A nanobody against a DUF5615 family PIN-like protein

The target, a DUF5615 family PIN-like protein from the Bacteroidota/Chlorobiota group, has this sequence: MIDFVADESVDFNLISTLRDKNYNVISILEDFSGVSDSKVLGIAAQHNAILLTEDKDFGKLVIRLKFKHSGILLIRLEGMKSYDKTNLFLKTINQHKENMRQNFSVLTSRNLRIRQLNP

The starting nanobody has this sequence: QVKLEESGGGSVQTGGSLRLTCAASGRTSSLKSMGWFRQAPGKEREFVSGIYLTVDLSGYADSVKGRFTISRDNAKNTVDLQMNSLKPEDTAIYYCAASNIVTMRIREEQVAYWGQGTQVTVSS

This is the structural model for those sequences.
Amino acid sequence: MIDFVADESVDFNLISTLRDKNYNVISILEDFSGVSDSKVLGIAAQHNAILLTEDKDFGKLVIRLKFKHSGILLIRLEGMKSYDKTNLFLKTINQHKENMRQNFSVLTSRNLRIRQLNP
Amino acid sequence: QVKLEESGGGSVQTGGSLRLTCAASGRTSSLKSMGWFRQAPGKEREFVSGIYLTVDLSGYADSVKGRFTISRDNAKNTVDLQMNSLKPEDTAIYYCAASNIVTMRIREEQVAYWGQGTQVTVSS
């Protein structure tokens, strides 16, 4: 059971925070460094895991190019203090993980937007 | 309480093969990965290989890629390291390691349980 796959763009403190709460997170930086974005997405989909990323290019892969996925969370929290960022992120995961499955979600300091991509 | 017991160590000539086995017992349900580290005389302990316990993914240090193969048997709670084409540089104490984190490239700070180690000696 894999909860999340985090690509290389994700602040590692967020990965550590999830692991401290017993979420199972594959870190691409740790285990799959240097693999392509399409391969990263494939790993996440294969394990039915939500892909965590700070890289907007994953939106292109799933919205325009229709790549398979099990959910994507685009994290846009640049500029927040580390404590505030980790608190908001963890709160979002605890409250909305099941709603983010199969969807493309964007987290900013102001809101979480969850978008279903099936036309 | 998890106990890790290594077996299969010994002496071989250069080019030979050995198979190490690590058996996990006790409260193993928390374990997410297992693997092997080694420590040669006068050197720091280093990662050799690791495997996820929940999915079929494994990783290797560059120095052993292509020569060593890690595998698991969930029914027996064992992890094996098949070591082929052994070199004198592979001489070390090999330690089984287990982690509560899903990673195949296990760092020492992520290890929750260690085995006692088994000696592997590769002679010229």

The site on the target combines helical residues Arg19, Glu30, Asp31 and His47, strand residues Val25 and Ile26, and loop residues Met1, Ile2, Asn24 and Phe32. Both chains are numbered sequentially, without an antibody numbering scheme. Every structure here is a computed model, and every effect on binding is predicted by evaluating those models, not measured.

The starting nanobody leans heavily on CDR3. Its Thr103 and the backbones of Met104 and Arg105 hydrogen-bond to target Asp31, its Arg107 and Gln110 engage target Glu30, and its Ile101 and Val102 cover target Arg19, Ile2 and Asn24. From CDR2, Tyr52 meets target Ile26 and Asp31, while Val55 and Leu57 rest against target His47 and Phe32. Lys32 of CDR1 hydrogen-bonds to target Asn24. Each round makes one replacement in the parent, meaning the best design so far.

The first round, Q110N in CDR3, is predicted to be tolerated, with no real change. The binder's glutamine hydrogen-bonds to target Glu30, whereas asparagine, the same amide on a shorter stem, finds no lasting partner. That bond apparently contributes little here. The parent keeps Gln110.

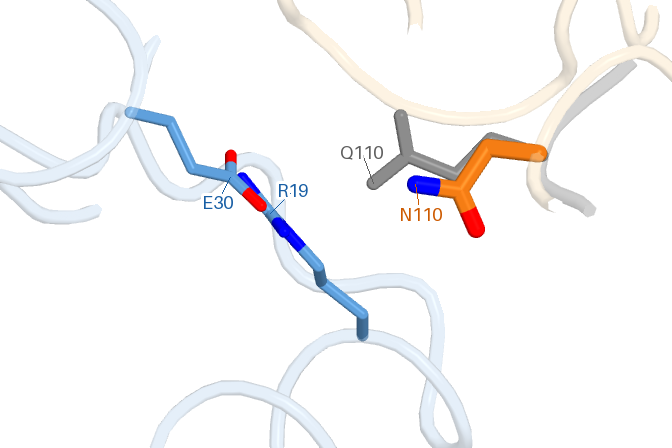
Q110N near target Arg19 and Glu30, with the old side chain in gray, the new one in orange and target residues in blue. These views use one predicted model apiece and draw its polar contacts as dashes; only those that persist from model to model count as bonds in the text.

Y52D, in CDR2, gives a far poorer predicted binder. The binder's tyrosine lies against target Ile26 and Asp31 and hydrogen-bonds to the latter. With aspartate the nanobody cannot be placed reliably, so there are no new contacts to read. Plausibly, losing the ring and bringing a negative charge toward target Asp31 are both costly. Tyr52 stays.

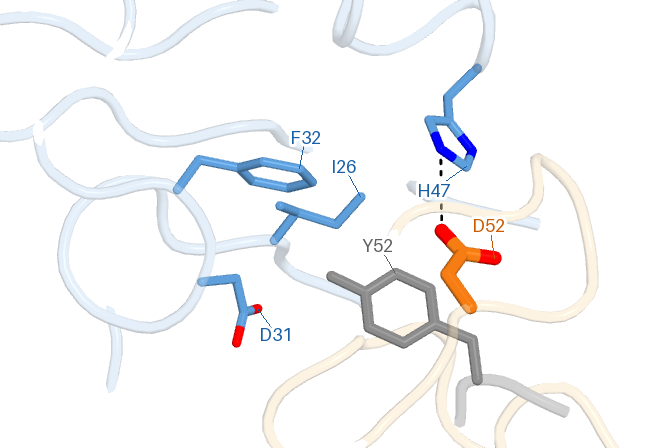
Y52D with target Ile26, Asp31, Phe32 and His47.

In CDR3, M104V is predicted to be damaging. The binder's methionine lies across target Asp31 and Phe32. Valine preserves the backbone hydrogen bond and the packing at Asp31 but loses Phe32, probably because its short, branched side chain cannot reach the ring. The parent is unchanged.

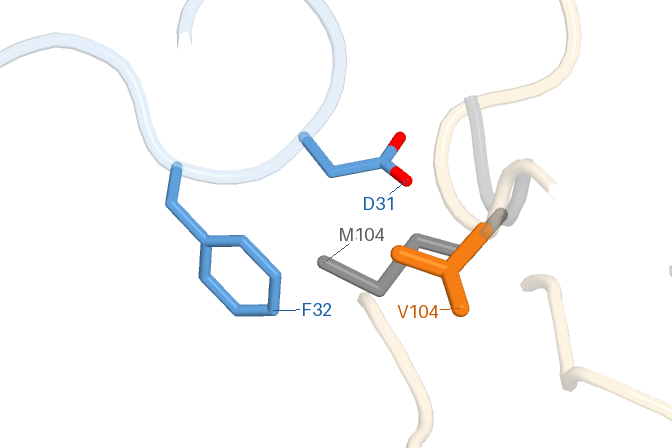
M104V beside target Asp31 and Phe32.

M104F, at the same position, makes a better predicted binder. Like methionine, phenylalanine touches target Asp31 and Phe32 and holds Asp31 through its backbone. Since the partners are the same, the gain presumably lies in the quality of the fit, with a broad, rigid ring suiting the target's aromatic side chain better than a flexible thioether does. Phe104 is carried forward.

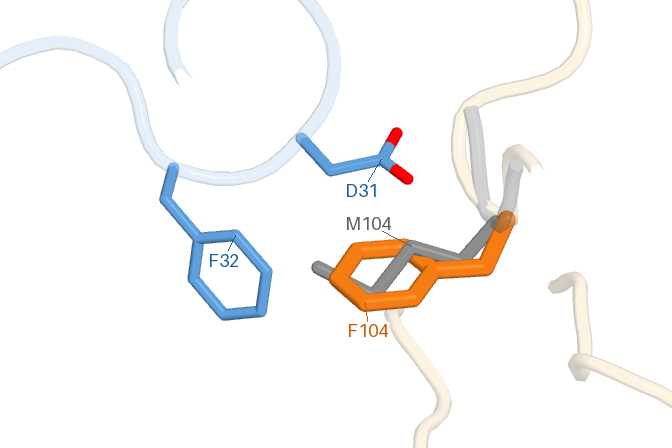
M104F beside target Asp31 and Phe32.

The CDR3 replacement V102L is predicted to be advantageous. In the current parent, Val102 sits against target Asn24 and makes a backbone hydrogen bond to target Arg19, and leucine does both as well. Its extra carbon may fill the space beside Asn24 more completely, although the contacts alone do not show why it is preferred. Leu102 joins the parent.

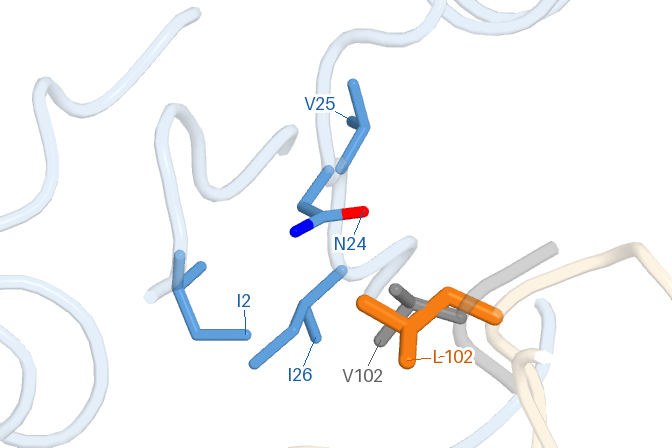
V102L with target Ile2, Asn24, Val25 and Ile26.

T54S, in CDR2, is predicted to be neutral. The binder's threonine only grazes target Met1 and Ile2, and serine does likewise. The methyl group that distinguishes them seems to have little to do at this edge of the interface. The parent retains Thr54.

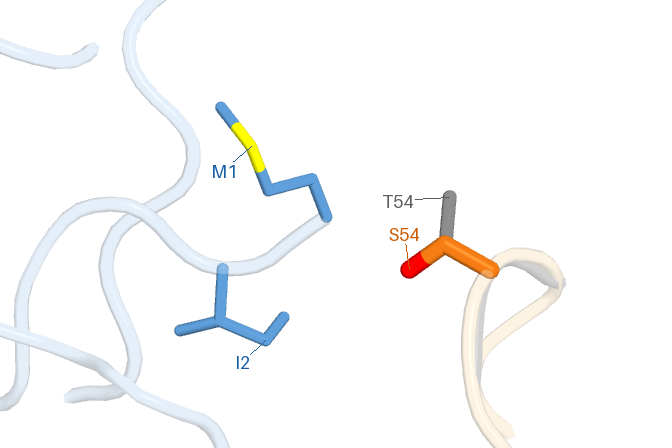
T54S near target Met1 and Ile2.

Y52F, also in CDR2, yields a poorer predicted binder. Phenylalanine still rests on target Ile26, but both the hydrogen bond and the packing with target Asp31 disappear. Only the hydroxyl has been removed, which suggests that its bond to Asp31 is worth having. The penalty is milder than with aspartate, so the ring probably has value of its own. Tyrosine is kept.

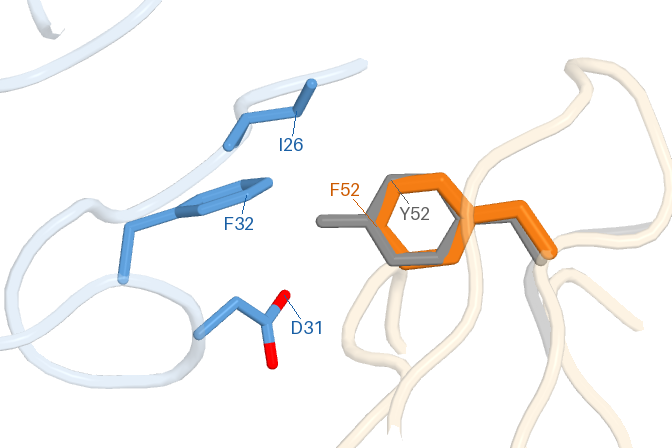
Y52F with target Ile26, Asp31 and Phe32.

Back in CDR3, T103K is predicted to be damaging. The binder's threonine hydrogen-bonds to target Asp31, while lysine instead lies along target Glu30 and forms a salt bridge with it. Binder Arg105 also stops packing against Asp31. A positive charge looks attractive beside two acids, but the new ion pair apparently cannot repay the loss of a short, well-placed hydrogen bond and the packing nearby. Thr103 remains.

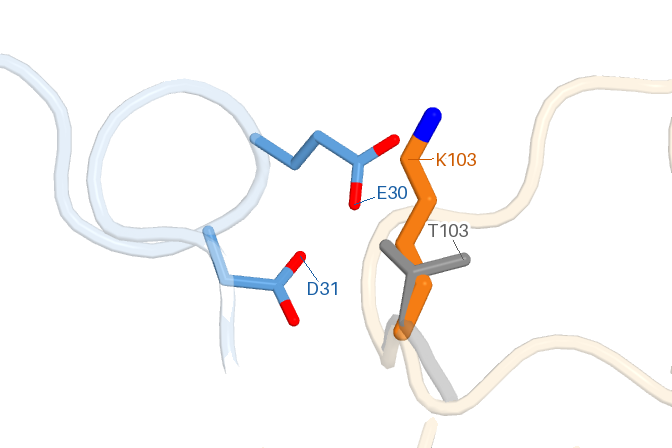
T103K beside target Glu30 and Asp31.

R105L, two residues along, produces a better predicted binder. The binder's arginine makes a backbone hydrogen bond to target Asp31 and leans against it, without forming a salt bridge. Leucine preserves both contacts. The charge therefore seems dispensable, and a compact hydrophobic side chain may offer the same packing at a lower cost in flexibility and desolvation. The parent now carries Leu102, Phe104 and Leu105.

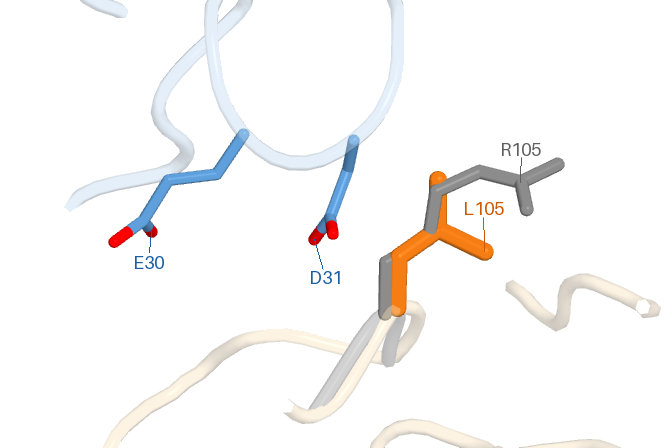
R105L beside target Glu30 and Asp31.

I101V, in CDR3, is predicted to be tolerated, leaving the design about level with the parent. The binder's isoleucine rests against target Arg19, and the smaller valine only brushes it. Full packing there appears unnecessary, but trimming it brings no benefit, so Ile101 stays.

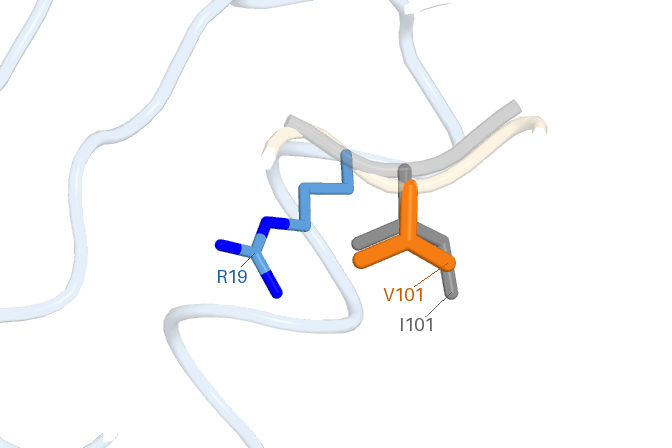
I101V next to target Arg19.

T103K returns, now on the parent containing Leu105, and is a far poorer predicted binder. The threonine's hydrogen bond to target Asp31 is lost again. This time lysine touches target Glu30 without a salt bridge, and binder Gln110 loses its hydrogen bond to Glu30 as well. The lack of a compensating ion pair may explain the heavier penalty. Thr103 is retained, having been favored in both backgrounds.

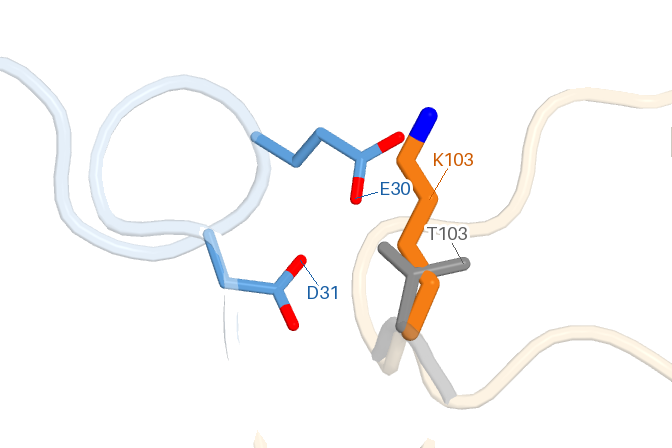
T103K in the Leu105 background, with target Glu30 and Asp31.

The CDR3 replacement I101L is predicted to be damaging. Where the binder's isoleucine lies against target Arg19, leucine holds no consistent contact with the target. Because valine gives up much of that contact without penalty, shape may matter more than size: isoleucine and valine both branch at the beta carbon, which could help set the loop, while leucine branches farther out. The parent keeps Ile101.

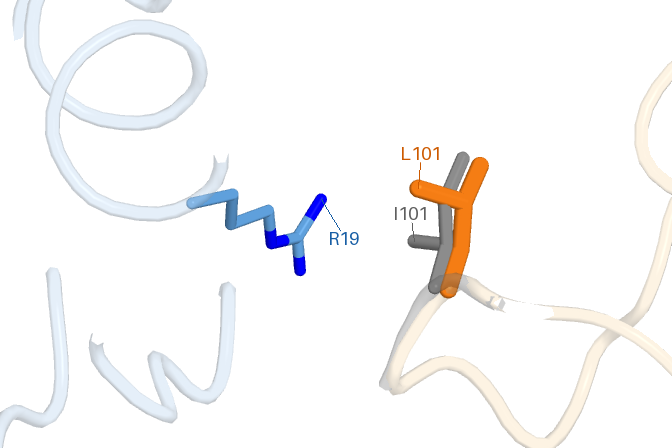
I101L next to target Arg19.

F104L, in the same loop, gives a much poorer predicted binder. Leucine retains phenylalanine's backbone hydrogen bond to target Asp31 and its packing with Asp31 and Phe32. Elsewhere, binder Tyr52 stops packing against Asp31, while binder Leu102 gains contact with target Ile2 and binder Arg107 gains a salt bridge to target Glu30. These mixed changes do not readily explain so large a drop, though a flat ring may fit here in a way that a branched aliphatic group cannot. Phe104 stays.

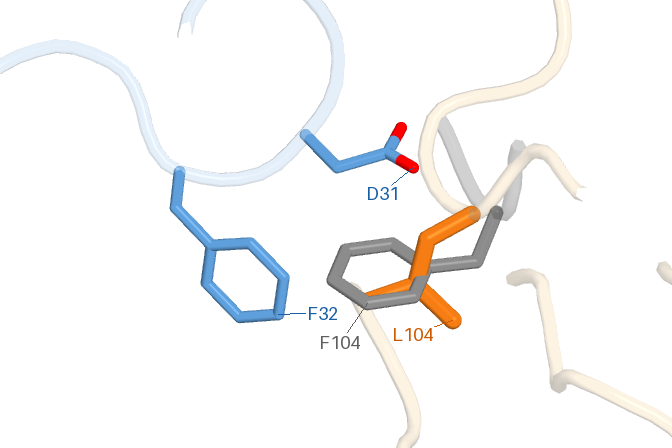
F104L beside target Asp31 and Phe32.

L102N, in CDR3, is predicted to be severely damaging. The parent's leucine lies against target Asn24 with its backbone bonded to target Arg19, whereas the variant has no dependable binding position. Asparagine is close to leucine in size, so the likely problem is its polarity, even though the neighboring target residue is itself an asparagine. The replacement is dropped.

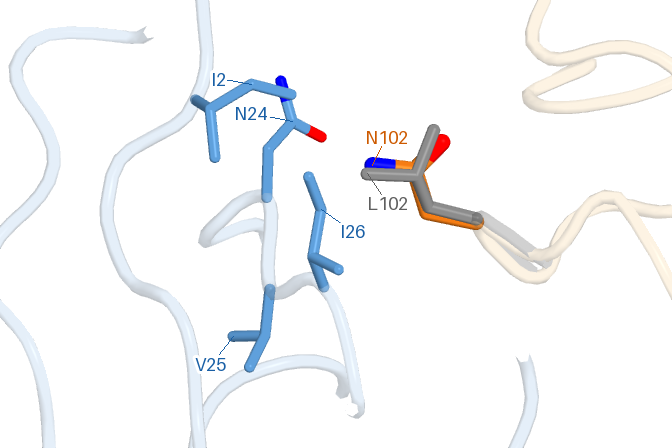
L102N laid onto the parent's pose, with target Ile2, Asn24, Val25 and Ile26.

L102A is a far poorer predicted binder too. Alanine removes most of the side chain that meets target Asn24, and again the modelled complex is too uncertain to interpret. In principle alanine could still make the backbone bond to target Arg19, so the result points to a need for nonpolar bulk. That reading fits the whole series, with leucine ahead of valine and both alanine and asparagine faring badly. Leu102 is kept.

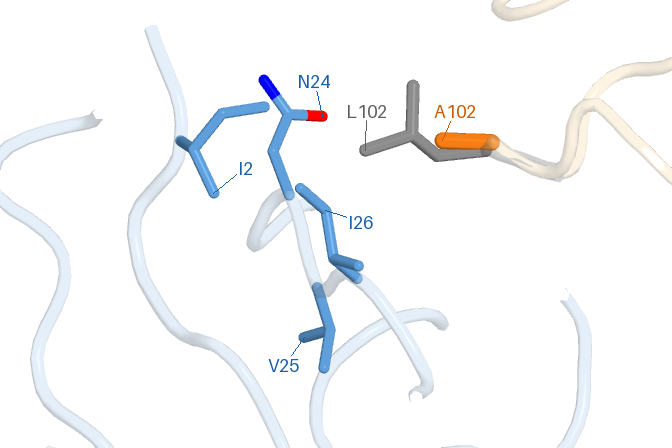
L102A superimposed on the parent's pose, with target Ile2, Asn24, Val25 and Ile26.

Farther along CDR3, R107N is predicted to be strongly damaging. Although binder Arg107 forms a salt bridge with target Glu30 in the starting design, it only skims that residue in this parent, and asparagine makes no persistent contact. The larger changes are elsewhere: binder Leu105 loses both its backbone hydrogen bond and its packing with target Asp31, and binder Tyr52 loses its packing there too. New packing between binder Lys32 and target Asn24 evidently does not compensate. Arginine may help hold CDR3 in the shape that grips Asp31, and it stays in the parent.

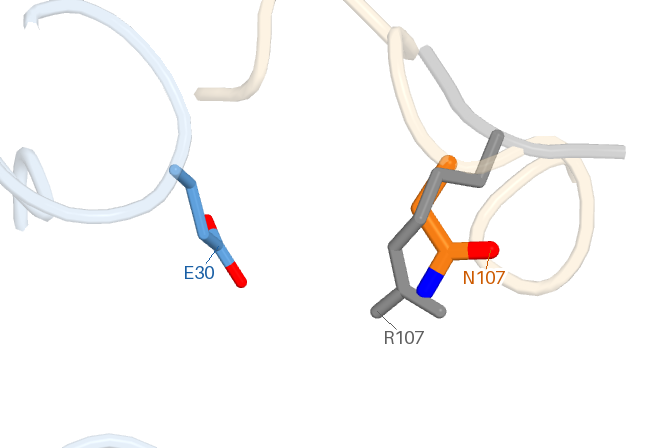
R107N near target Glu30.

F104H, in CDR3, makes a far poorer predicted binder. Histidine keeps phenylalanine's packing with target Asp31 and Phe32 and its backbone hydrogen bond to Asp31, and even adds a bond to that residue's backbone. The contacts thus do not account for the loss. One possibility is that the smaller, more polar ring costs more to take out of water and pairs less well with target Phe32. The parent keeps Phe104.

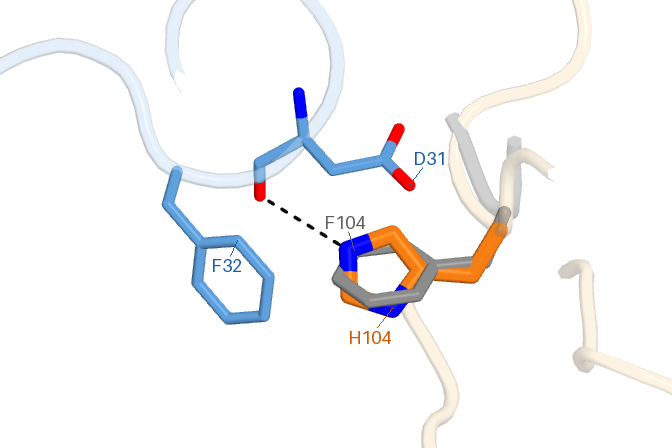
F104H beside target Asp31 and Phe32.

The best design overall carries V102L, M104F and R105L, all in CDR3. It is a far better predicted binder than the starting nanobody, and its interface is modelled with confidence.

Its sequence is: QVKLEESGGGSVQTGGSLRLTCAASGRTSSLKSMGWFRQAPGKEREFVSGIYLTVDLSGYADSVKGRFTISRDNAKNTVDLQMNSLKPEDTAIYYCAASNILTFLIREEQVAYWGQGTQVTVSS

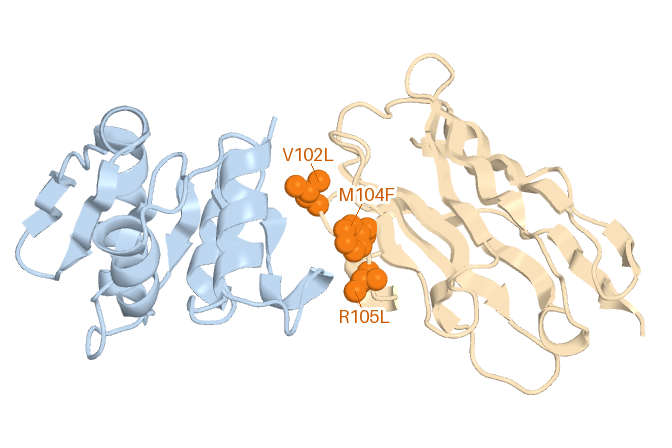
The whole final complex, with the target in pale blue, the binder in pale orange and the side chains changed by V102L, M104F and R105L as orange spheres.

The predictions favor a binder that surrounds target Asp31 with hydrogen bonds from uncharged groups and places nonpolar side chains around them. The bonds come from binder Tyr52, Thr103 and the backbone at positions 104 and 105. Position 52 does best with both ring and hydroxyl, and position 103 with threonine over lysine. At binder position 104, phenylalanine is the preferred partner for target Phe32, ahead of methionine, while valine, leucine and histidine are all unfavorable. Leucine is favored at 102, where the small and the polar replacement both cost heavily, and at 105, where a positive charge appears unnecessary.

Around that core, the predictions favor keeping binder Arg107 despite its slight direct contact, and a beta-branched residue at 101. Binder positions 54 and 110 tolerate the conservative shortenings tried. The changes to avoid are those that loosen the hold on target Asp31 or give up well-fitted nonpolar bulk at binder positions 102 and 104, even when they offer a new salt bridge or hydrogen bond in exchange.